# Design review: a minibinder for an Ostreococcus tauri protein

The target was a mitochondrial transcription termination factor-related protein from Ostreococcus tauri.

Target sequence: MSFAPSTSAVSRCAARTSDARRRTRSAKTHRARATANEAEVPEDVRPHWAACRAFLRTALALTDDEADVAIARAYAWRGQTYWRNAKDKETPNVDDLRARVDFLNSVGVDAEGASEVAKKQPEILGCDVEQLTSAVEHIEKNYFMKRNTKNFKAYIKRVPQALGNNLDCAAEGLNCAGLCNRCWARC

Starting binder: SLLKKIMRLLDEDDPDNMEEIYQETVKNLDKFSNFDLAEISHRMPPQYHKKLSKEVMAYIRKRQ

The predicted pose of the binder on its target:
């Protein structure tokens, strides 16, 4: 039973609620949160992390620091209160990451646009292609911005949050796609 | 302009401003392009995101 209070410490919720209640301070603290470093990454994960870092540097022209932040956020090693609060840490996978970047390219978001996504909203790169497809379909249906058009390309580069902020997810709708913890960072 | 004010408030990322952004947006839907309405909607925090998106999508559909 001693274990259960900590686990159900919906006090985890209190920490998240505390972030909301300490709105200005929590936001600044979130920006200052440490990026995962090699000492904090398990030895069996490090080769996968390094492969993802190399991919992000070469394909998206990120710096090492930008790549490490993106990997940590995409795979829930940092900032879990932003996009994947209930998601357990995942071992980064470069094949998955490449597939998600390839998907962005397929809908008109080129390497420069994908680089902006990785810098602004790297949690998108932690979403499976099925989830990203659902988000694009939602944008097409509800905002009349069709993939591969000039307007769509410009929009995603400017507002990458759109790929992760599926409105029906917050409403427990079908577009949640099982990512019911896709809460954005300021909650 | 109103758009510039709203975008500045969004950039400040202060939870205390989100009610103002919501009210000003829904009060002035006719003053924003579909592109800007989409952006405001997609940048709002979850508690406003759901509510604002319903207003925005309904309005965009109506004027199509």
């Amino acid at each position: 039973m001693s274990f259960a209070p900590s686990t159900s410490a919906v006090s985890r919720c209190a920490a998240r609620t505390s972030d909301a209640r300490r709105r200005t301070r929590s936001a600044k603290t979130h920006r200052a949160r440490a990026t995962a470093n090699e000492a904090e990454v398990p030895e069996d994960v490090r080769p996968h992390w390094a492969a993802c870092r190399a991919f992000l540097r070469t394909a998206l022209a990120l710096t090492d620091d930008e790549a490490d932040v993106a990997i940590a956020r995409a795979y829930a090693w940092r900032g879990q209160t932003y996009w994947r609060n209930a998601k357990d840490k995942e071992t980064p996978n470069v094949d998955d990451l490449r597939a998600r970047v390839d998907f962005l390219n397929s809908v008109g978001v080129d390497a420069e646009g994908a680089s902006e996504v990785a810098k602004k909203q790297p949690e998108i790169l932690g979403c499976d292609v099925e989830q990203l497809t659902s988000a694009v379909e939602h944008i097409e249906k509800n905002y009349f911005m069709k993939r591969n058009t000039k307007n769509f390309k410009a929009y995603i580069k400017r507002v990458p949050q759109a790929l992760g902020n599926n409105l029906d997810c917050a409403a427990e709708g079908l577009n949640c796609a099982g990512l019911c913890n896709r809460c954005w960072a300021r909650c | 302009s109103l758009l510039k004010k709203i975008m500045r408030l969004l950039d400040e990322d202060d939870p205390d401003n989100m009610e103002e952004i919501y009210q000003e947006t829904v009060k002035n839907l006719d003053k924003f392009s579909n592109f800007d309405l989409a952006e405001i909607s997609h940048r709002m925090p979850p508690q406003y995101h759901k509510k604002l998106s319903k207003e925005v999508m309904a309005y965009i559909r109506k004027r199509q």

All structures, and the effect of every swap on binding, were computed predictions rather than measurements.

## Helix 3 against the target's Tyr155 and Arg158

The first candidate carried Glu39Arg and Gln64Ile, and was predicted to bind far worse than the template, the best design so far, here the starting binder. Glu39, on binder helix 3, had formed a salt bridge with the target's Arg158, packed against Val159 and made a backbone hydrogen bond to Tyr155. Terminal Gln64 had rested on the target's Phe144. No reliable pose emerged. Repulsion between two arginines was a plausible cause, though Ile64 may have contributed.

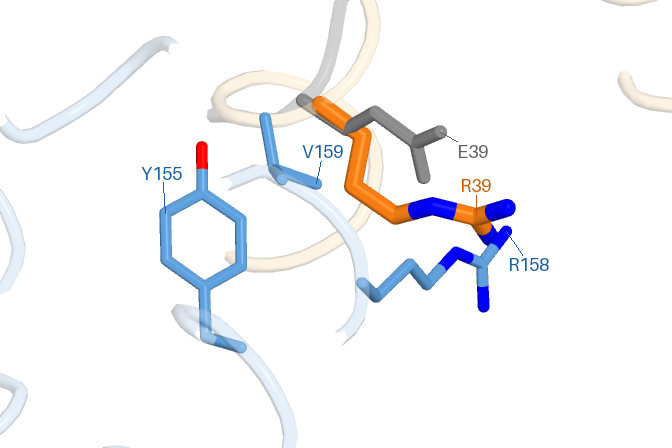
Glu39Arg overlaid on the template's pose, with the old side chain gray, the new one orange, and target Tyr155, Arg158 and Val159 blue. Throughout, dashed lines are the polar contacts of just the one model drawn; the text goes by what most predictions agree on, which may be fewer bonds.

The His42Arg and Arg61Thr candidate looked like a much worse binder in the prediction, with no dependable pose. His42 had nestled against the target's Tyr143, Tyr155 and Ala162, hydrogen bonding to Tyr155 and, through the backbone, Asn165. Arg61, on helix 4, had only grazed target Phe144. A long, charged arginine probably suited the largely nonpolar site at 42 poorly.

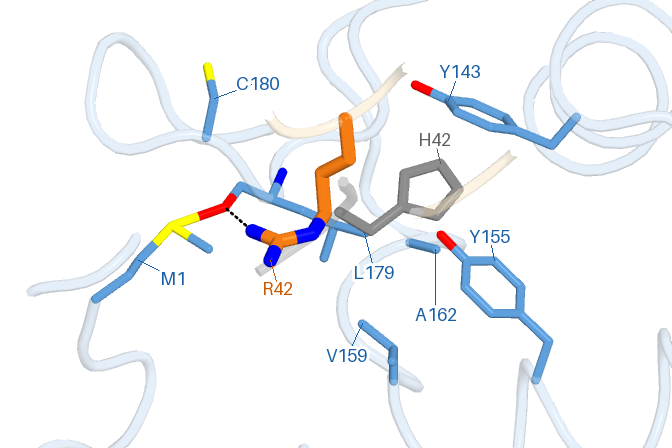
His42Arg with target Tyr143, Tyr155, Val159 and Ala162.

Carrying Ala38Gly and Arg43Met, the binder was predicted to underperform the template badly. Ala38 had sat against the target's Tyr143 and Tyr155, while Arg43 had only brushed Val159 and Gln161. The complex could not be placed with confidence. Glycine removes a methyl group and tends to loosen helices, either of which might have unsettled this contact.

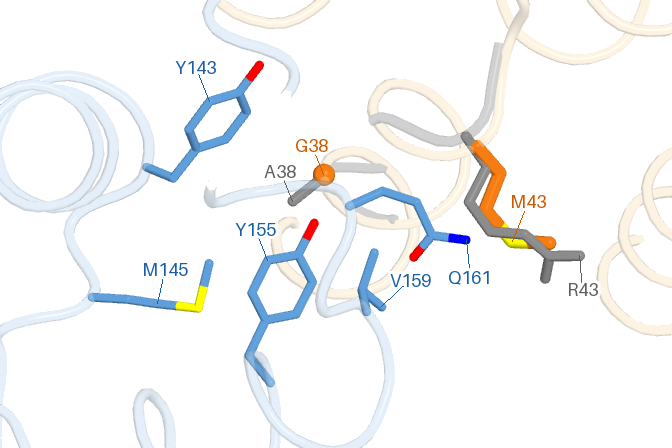
Ala38Gly and Arg43Met overlaid on the template's pose, near target Tyr143, Tyr155, Val159 and Gln161.

By the model's reckoning, Phe35Asp with Ala38Phe made a weaker binder. Phe35 had packed against the target's Tyr155 and Arg158, whereas aspartate hardly reached Tyr155. Phe38 kept alanine's contacts, but the pose shifted: binder Met57 and Ile60 left target Tyr143, and Ile60 also left Phe144. Extra bulk at 38 may have levered helix 4 away.

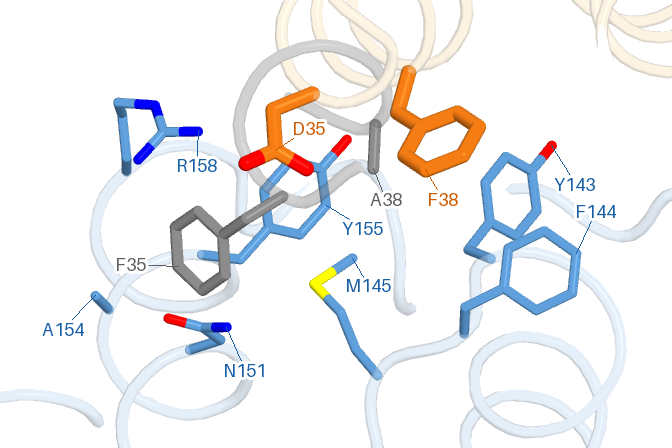
Phe35Asp and Ala38Phe with target Tyr143, Phe144, Tyr155 and Arg158.

Compared with the template, the candidate with Asp13Glu, Asp14Tyr and Phe35Gly showed a predicted loss of affinity. Loop positions 13 and 14 had no steady target contact before or after. Gly35 kept only a trace of contact with target Tyr155. In the shifted pose, binder Glu39 stopped packing on Arg158, although Lys54 gained a salt bridge to target Glu172. The missing ring at 35 was again a likely cost.

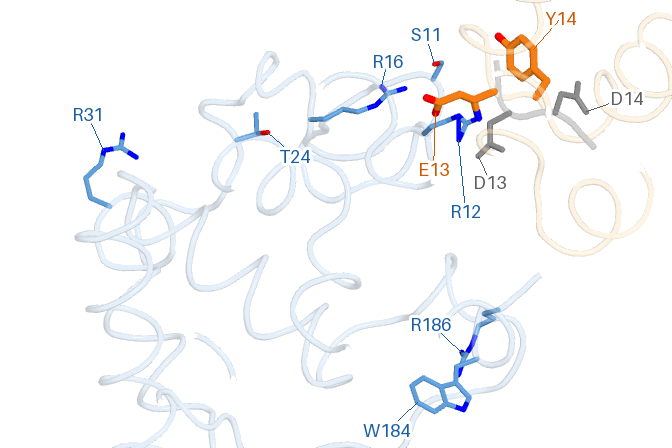
Asp13Glu and Asp14Tyr with target Arg12, Arg16, Trp184 and Arg186.

For Asp13Ser, Asp16His and Glu39Asp, the prediction was weaker binding. Neither 13 nor 16 engaged the target steadily in either form. Asp39 preserved the salt bridge to target Arg158 and the Val159 contact, but lost its packing on Tyr155 and Arg158 and the backbone hydrogen bond. As the pose moved, binder Asn34 and Phe35 gained contacts, but His42 stopped packing on Tyr155 and Arg43 approached the like-charged Arg158. Glutamate's length seemed to matter alongside its charge.

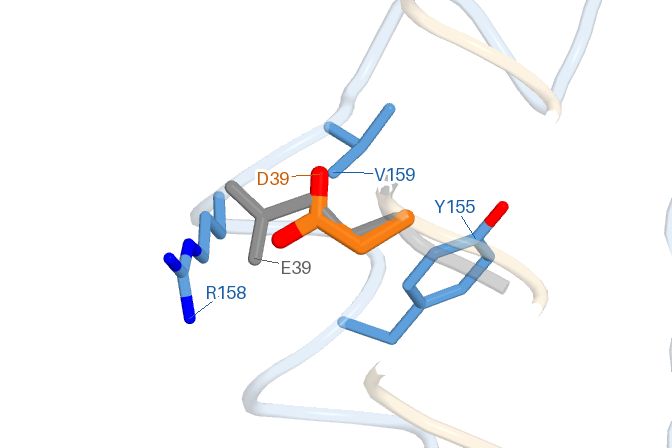
Glu39Asp with target Tyr155, Arg158 and Val159.

## Helix 4 and the target's Tyr143

The Pro45Leu and Met57Glu candidate looked like a better binder in the prediction. Met57 had packed on the target's Asn142, Tyr143 and Leu167. In a shifted pose, glutamate gave up Leu167, kept the other two and added hydrogen bonds to His138 and Tyr143, both plausible donors to a carboxylate. Leu45 just reached target Arg186, where proline had made no steady contact, and may also have steadied helix 3. Both swaps entered the template.

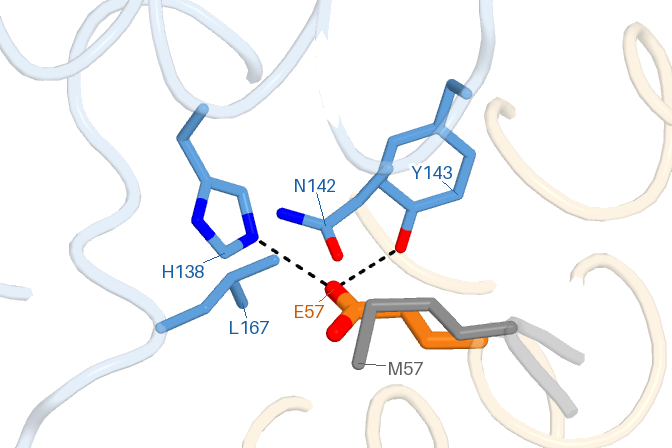
Met57Glu with target His138, Asn142, Tyr143 and Leu167.

## Helix 3 and the residues around it

With Glu39Phe and Leu45Asp, the binder was predicted to fall far short of the new template. No trustworthy pose was found. Phenylalanine could not replace Glu39's salt bridge to target Arg158, and aspartate, a poor helix former, replaced a leucine that had only skimmed target Arg186. The lost charge pairing seemed the likelier problem.

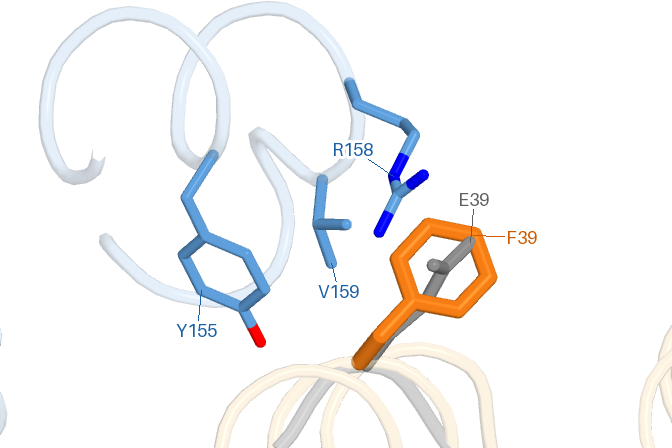
Glu39Phe overlaid on the template's pose, with target Tyr155, Arg158 and Val159.

The model rated Glu39Gln with Lys50Leu a much weaker binder, again without a reliable pose. Glutamine matches glutamate's size but lacks its charge, so the failure fitted a need for an acid opposite target Arg158. However, leucine could not reproduce Lys50's hydrogen bond from helix 4 to the backbone of target Ala171, leaving two possible causes.

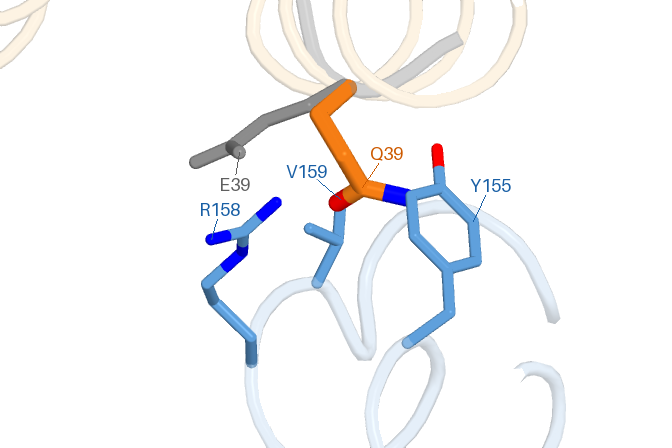
Glu39Gln overlaid on the template's pose, with target Tyr155, Arg158 and Val159.

Relative to the template, Glu24Leu, Asp36Ser and Gln47Tyr together brought a predicted gain in affinity. None of the new side chains held a steady target contact. Position 24, on helix 2, had lacked one already, while Asp36's faint contact with target Arg158 and Gln47's packing on Leu174 disappeared. The pose shifted, bringing binder Leu45 onto target Asn165 and Pro46 onto Gln161. The swaps' own contacts did not explain the gain, which may have been indirect. All three were carried forward.

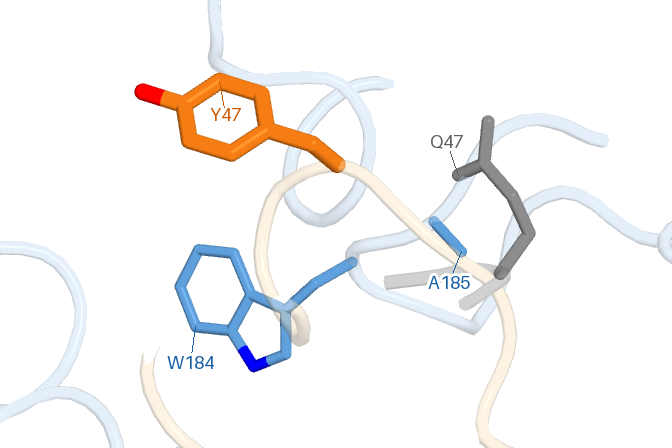
Gln47Tyr with target Trp184 and Ala185, the old binder overlaid on the new pose.

## The contacts with the target's Arg158 and His138

The prediction for Glu39Lys with Glu57Trp was far weaker binding, and no credible pose formed. Lysine reversed the charge facing target Arg158. Tryptophan replaced the carboxylate that had hydrogen bonded to target His138 and Tyr143 with a bulky ring unable to accept those bonds. Either change could have sufficed.

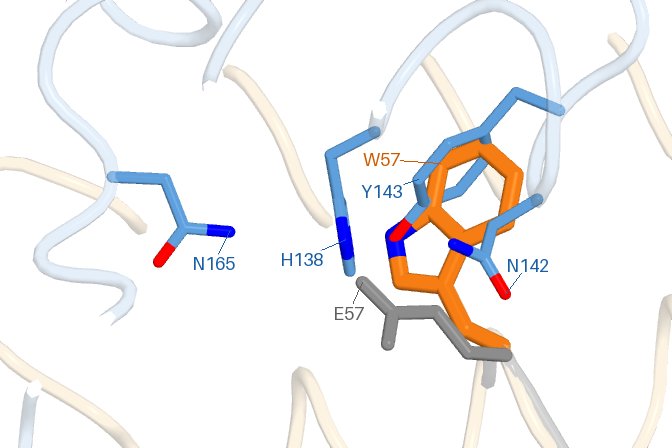
Glu57Trp overlaid on the template's pose, with target His138, Asn142 and Tyr143.

The candidate combining Glu39Ile, His42Tyr and Leu45Asn looked much worse than the template in the model, and adopted a different pose. Ile39 packed on the target's Tyr155, Arg158 and Val159 but offered no salt bridge. Tyr42 kept target Tyr143 and Ala162 and packed on Asn165, yet lost histidine's packing and hydrogen bond with Tyr155. Asn45 traded leucine's Asn165 contact for a hydrogen bond to the target's Gly178 backbone. Nonpolar packing at 39 apparently did not replace the charge, and tyrosine may have crowded position 42.

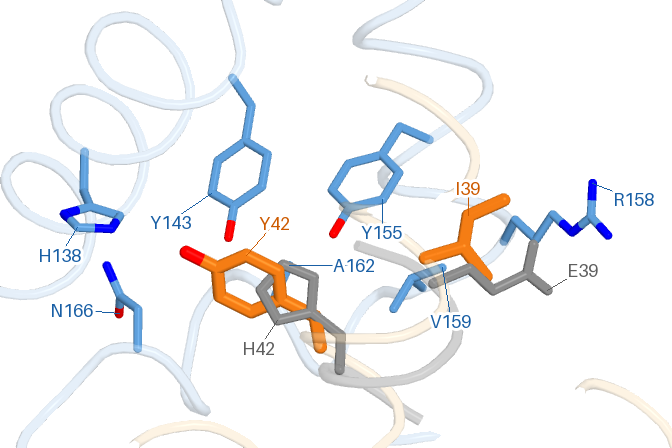
Glu39Ile and His42Tyr with target Tyr143, Tyr155, Arg158, Val159 and Ala162.

## The helix 3–4 junction and the target's C-terminal loop

Bearing Leu45Tyr, His49Ser and Glu57Gln, the binder was predicted to trail the template by a wide margin. Tyr45 left target Asn165 for Leu179, Cys180 and Asn181, and loop position 49 exchanged a glancing contact with Gly178 for one with Asn166. Gln57 kept the hydrogen bond to target His138 but lost both the bond and the packing with Tyr143. The shifted pose paired binder Lys50 with target Glu172 but separated Pro46 from Gln161. Losing the grip on Tyr143 was one plausible cost.

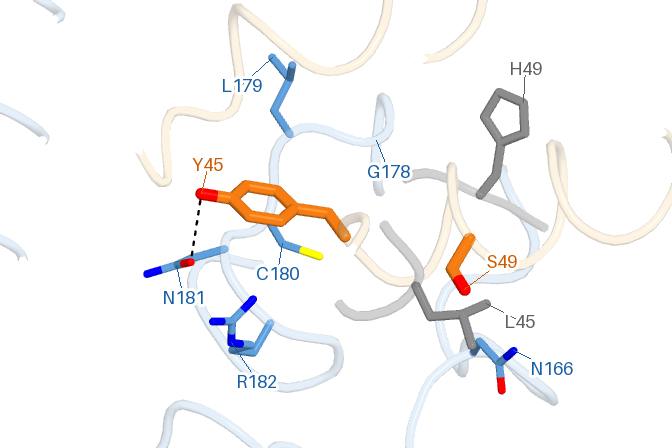
Leu45Tyr and His49Ser with target Asn166 and Gly178 to Arg182, the old binder overlaid on the new pose.

In the model's estimation, Phe35Lys, Leu45Phe and Tyr48Phe made a far weaker binder. Phe35 had only lightly touched target Tyr155 in this template; lysine packed there but put positive charge beside Arg158, probably unfavorably. Phe45 lost leucine's contact with target Asn165, and Phe48 lost tyrosine's slight contact with Trp184. Binder Pro46 also left target Gln161 as the pose moved.

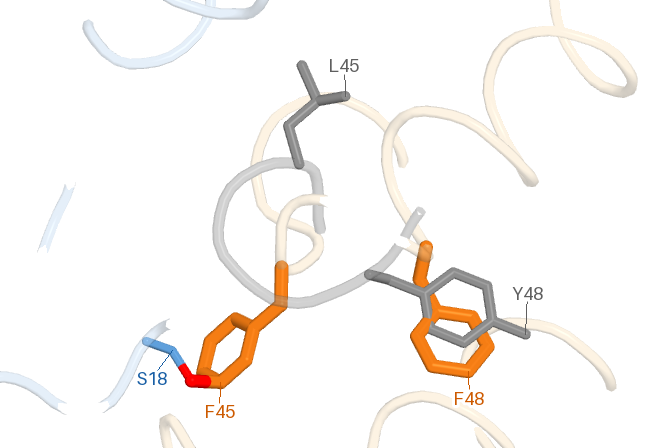
Leu45Phe and Tyr48Phe with target Ser18, the old binder overlaid on the new pose.

Against the template, His49Met, Glu55Phe and Arg61Glu produced a large predicted loss of affinity, with no secure pose. His49 had grazed target Gly178, Glu55 had made no steady contact, and Arg61 had hydrogen bonded to target Asn142. Glu61 may have forfeited that bond and repelled the binder's own Glu57, one helical turn away, but the cause remained unresolved.

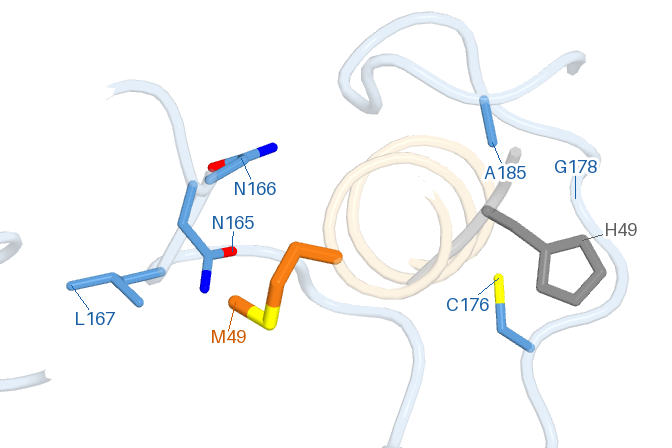
His49Met overlaid on the template's pose, with target Asn165, Asn166, Cys176 and Gly178.

## The patch around the target's Val159 and Ala162

The His42Val and Tyr48Phe candidate was predicted to bind better than the template. Valine gave up histidine's contacts with the target's Tyr143 and Tyr155, kept Ala162 and added Val159 and Gln161. Phe48 made no steady contact where tyrosine had brushed target Trp184. In the shifted pose, binder Asn34 packed on target Tyr143 and hydrogen bonded to its backbone, and Phe35 reached Ala154. Glu39 lost its backbone bond to Tyr155, and Pro46 left Gln161. A compact, nonpolar residue at 42 may have let helix 3 reseat, though neither swap was tested alone. Both were kept.

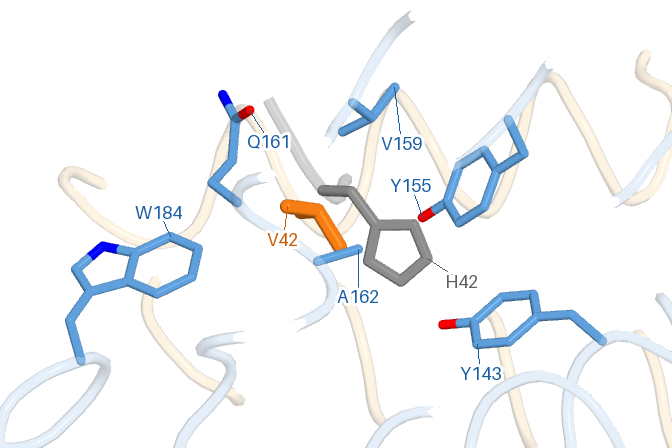
His42Val with target Tyr143, Tyr155, Val159, Gln161 and Ala162.

## The resulting interface

That candidate was the best overall, with a confidently modelled interface and far better predicted binding than the starting design. It carried Glu24Leu, Asp36Ser, His42Val, Pro45Leu, Gln47Tyr, Tyr48Phe and Met57Glu.

Final binder: SLLKKIMRLLDEDDPDNMEEIYQLTVKNLDKFSNFSLAEISVRMLPYFHKKLSKEVEAYIRKRQ

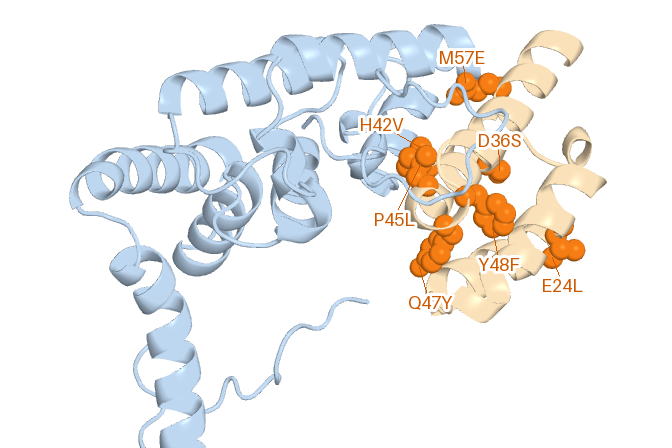
The final complex, with the target pale blue, the binder pale orange and side chains that differ from the start as orange spheres.

Because swaps always came in groups, each preference was an inference. On helix 3, the predictions favored glutamate at 39 opposite the target's Arg158: every replacement came with a loss, smallest when aspartate preserved the charge. They also favored phenylalanine at 35 against target Met145, Ala154, Tyr155 and Arg158, alanine at 38 against Tyr143 and Tyr155, and valine at 42 against Val159, Gln161 and Ala162.

On helix 4, they favored glutamate at 57, bonded to target His138 and Tyr143, and arginine at 61, bonded to Asn142. Binder Asn34, Val56 and Ile60 completed the packing around Tyr143. Between the helices, leucine was preferred at 45, finally resting on target Cys183 and Trp184, while His49 and Lys50 engaged the same C-terminal loop.

The predictions disfavored new positive charge near target Arg158, which binder Arg43 already approached, and losing the acid at 39 or 57. They also argued against removing the ring at 35, glycine or a bulky ring at 38, large side chains at 42, and aromatic or short polar residues at 45.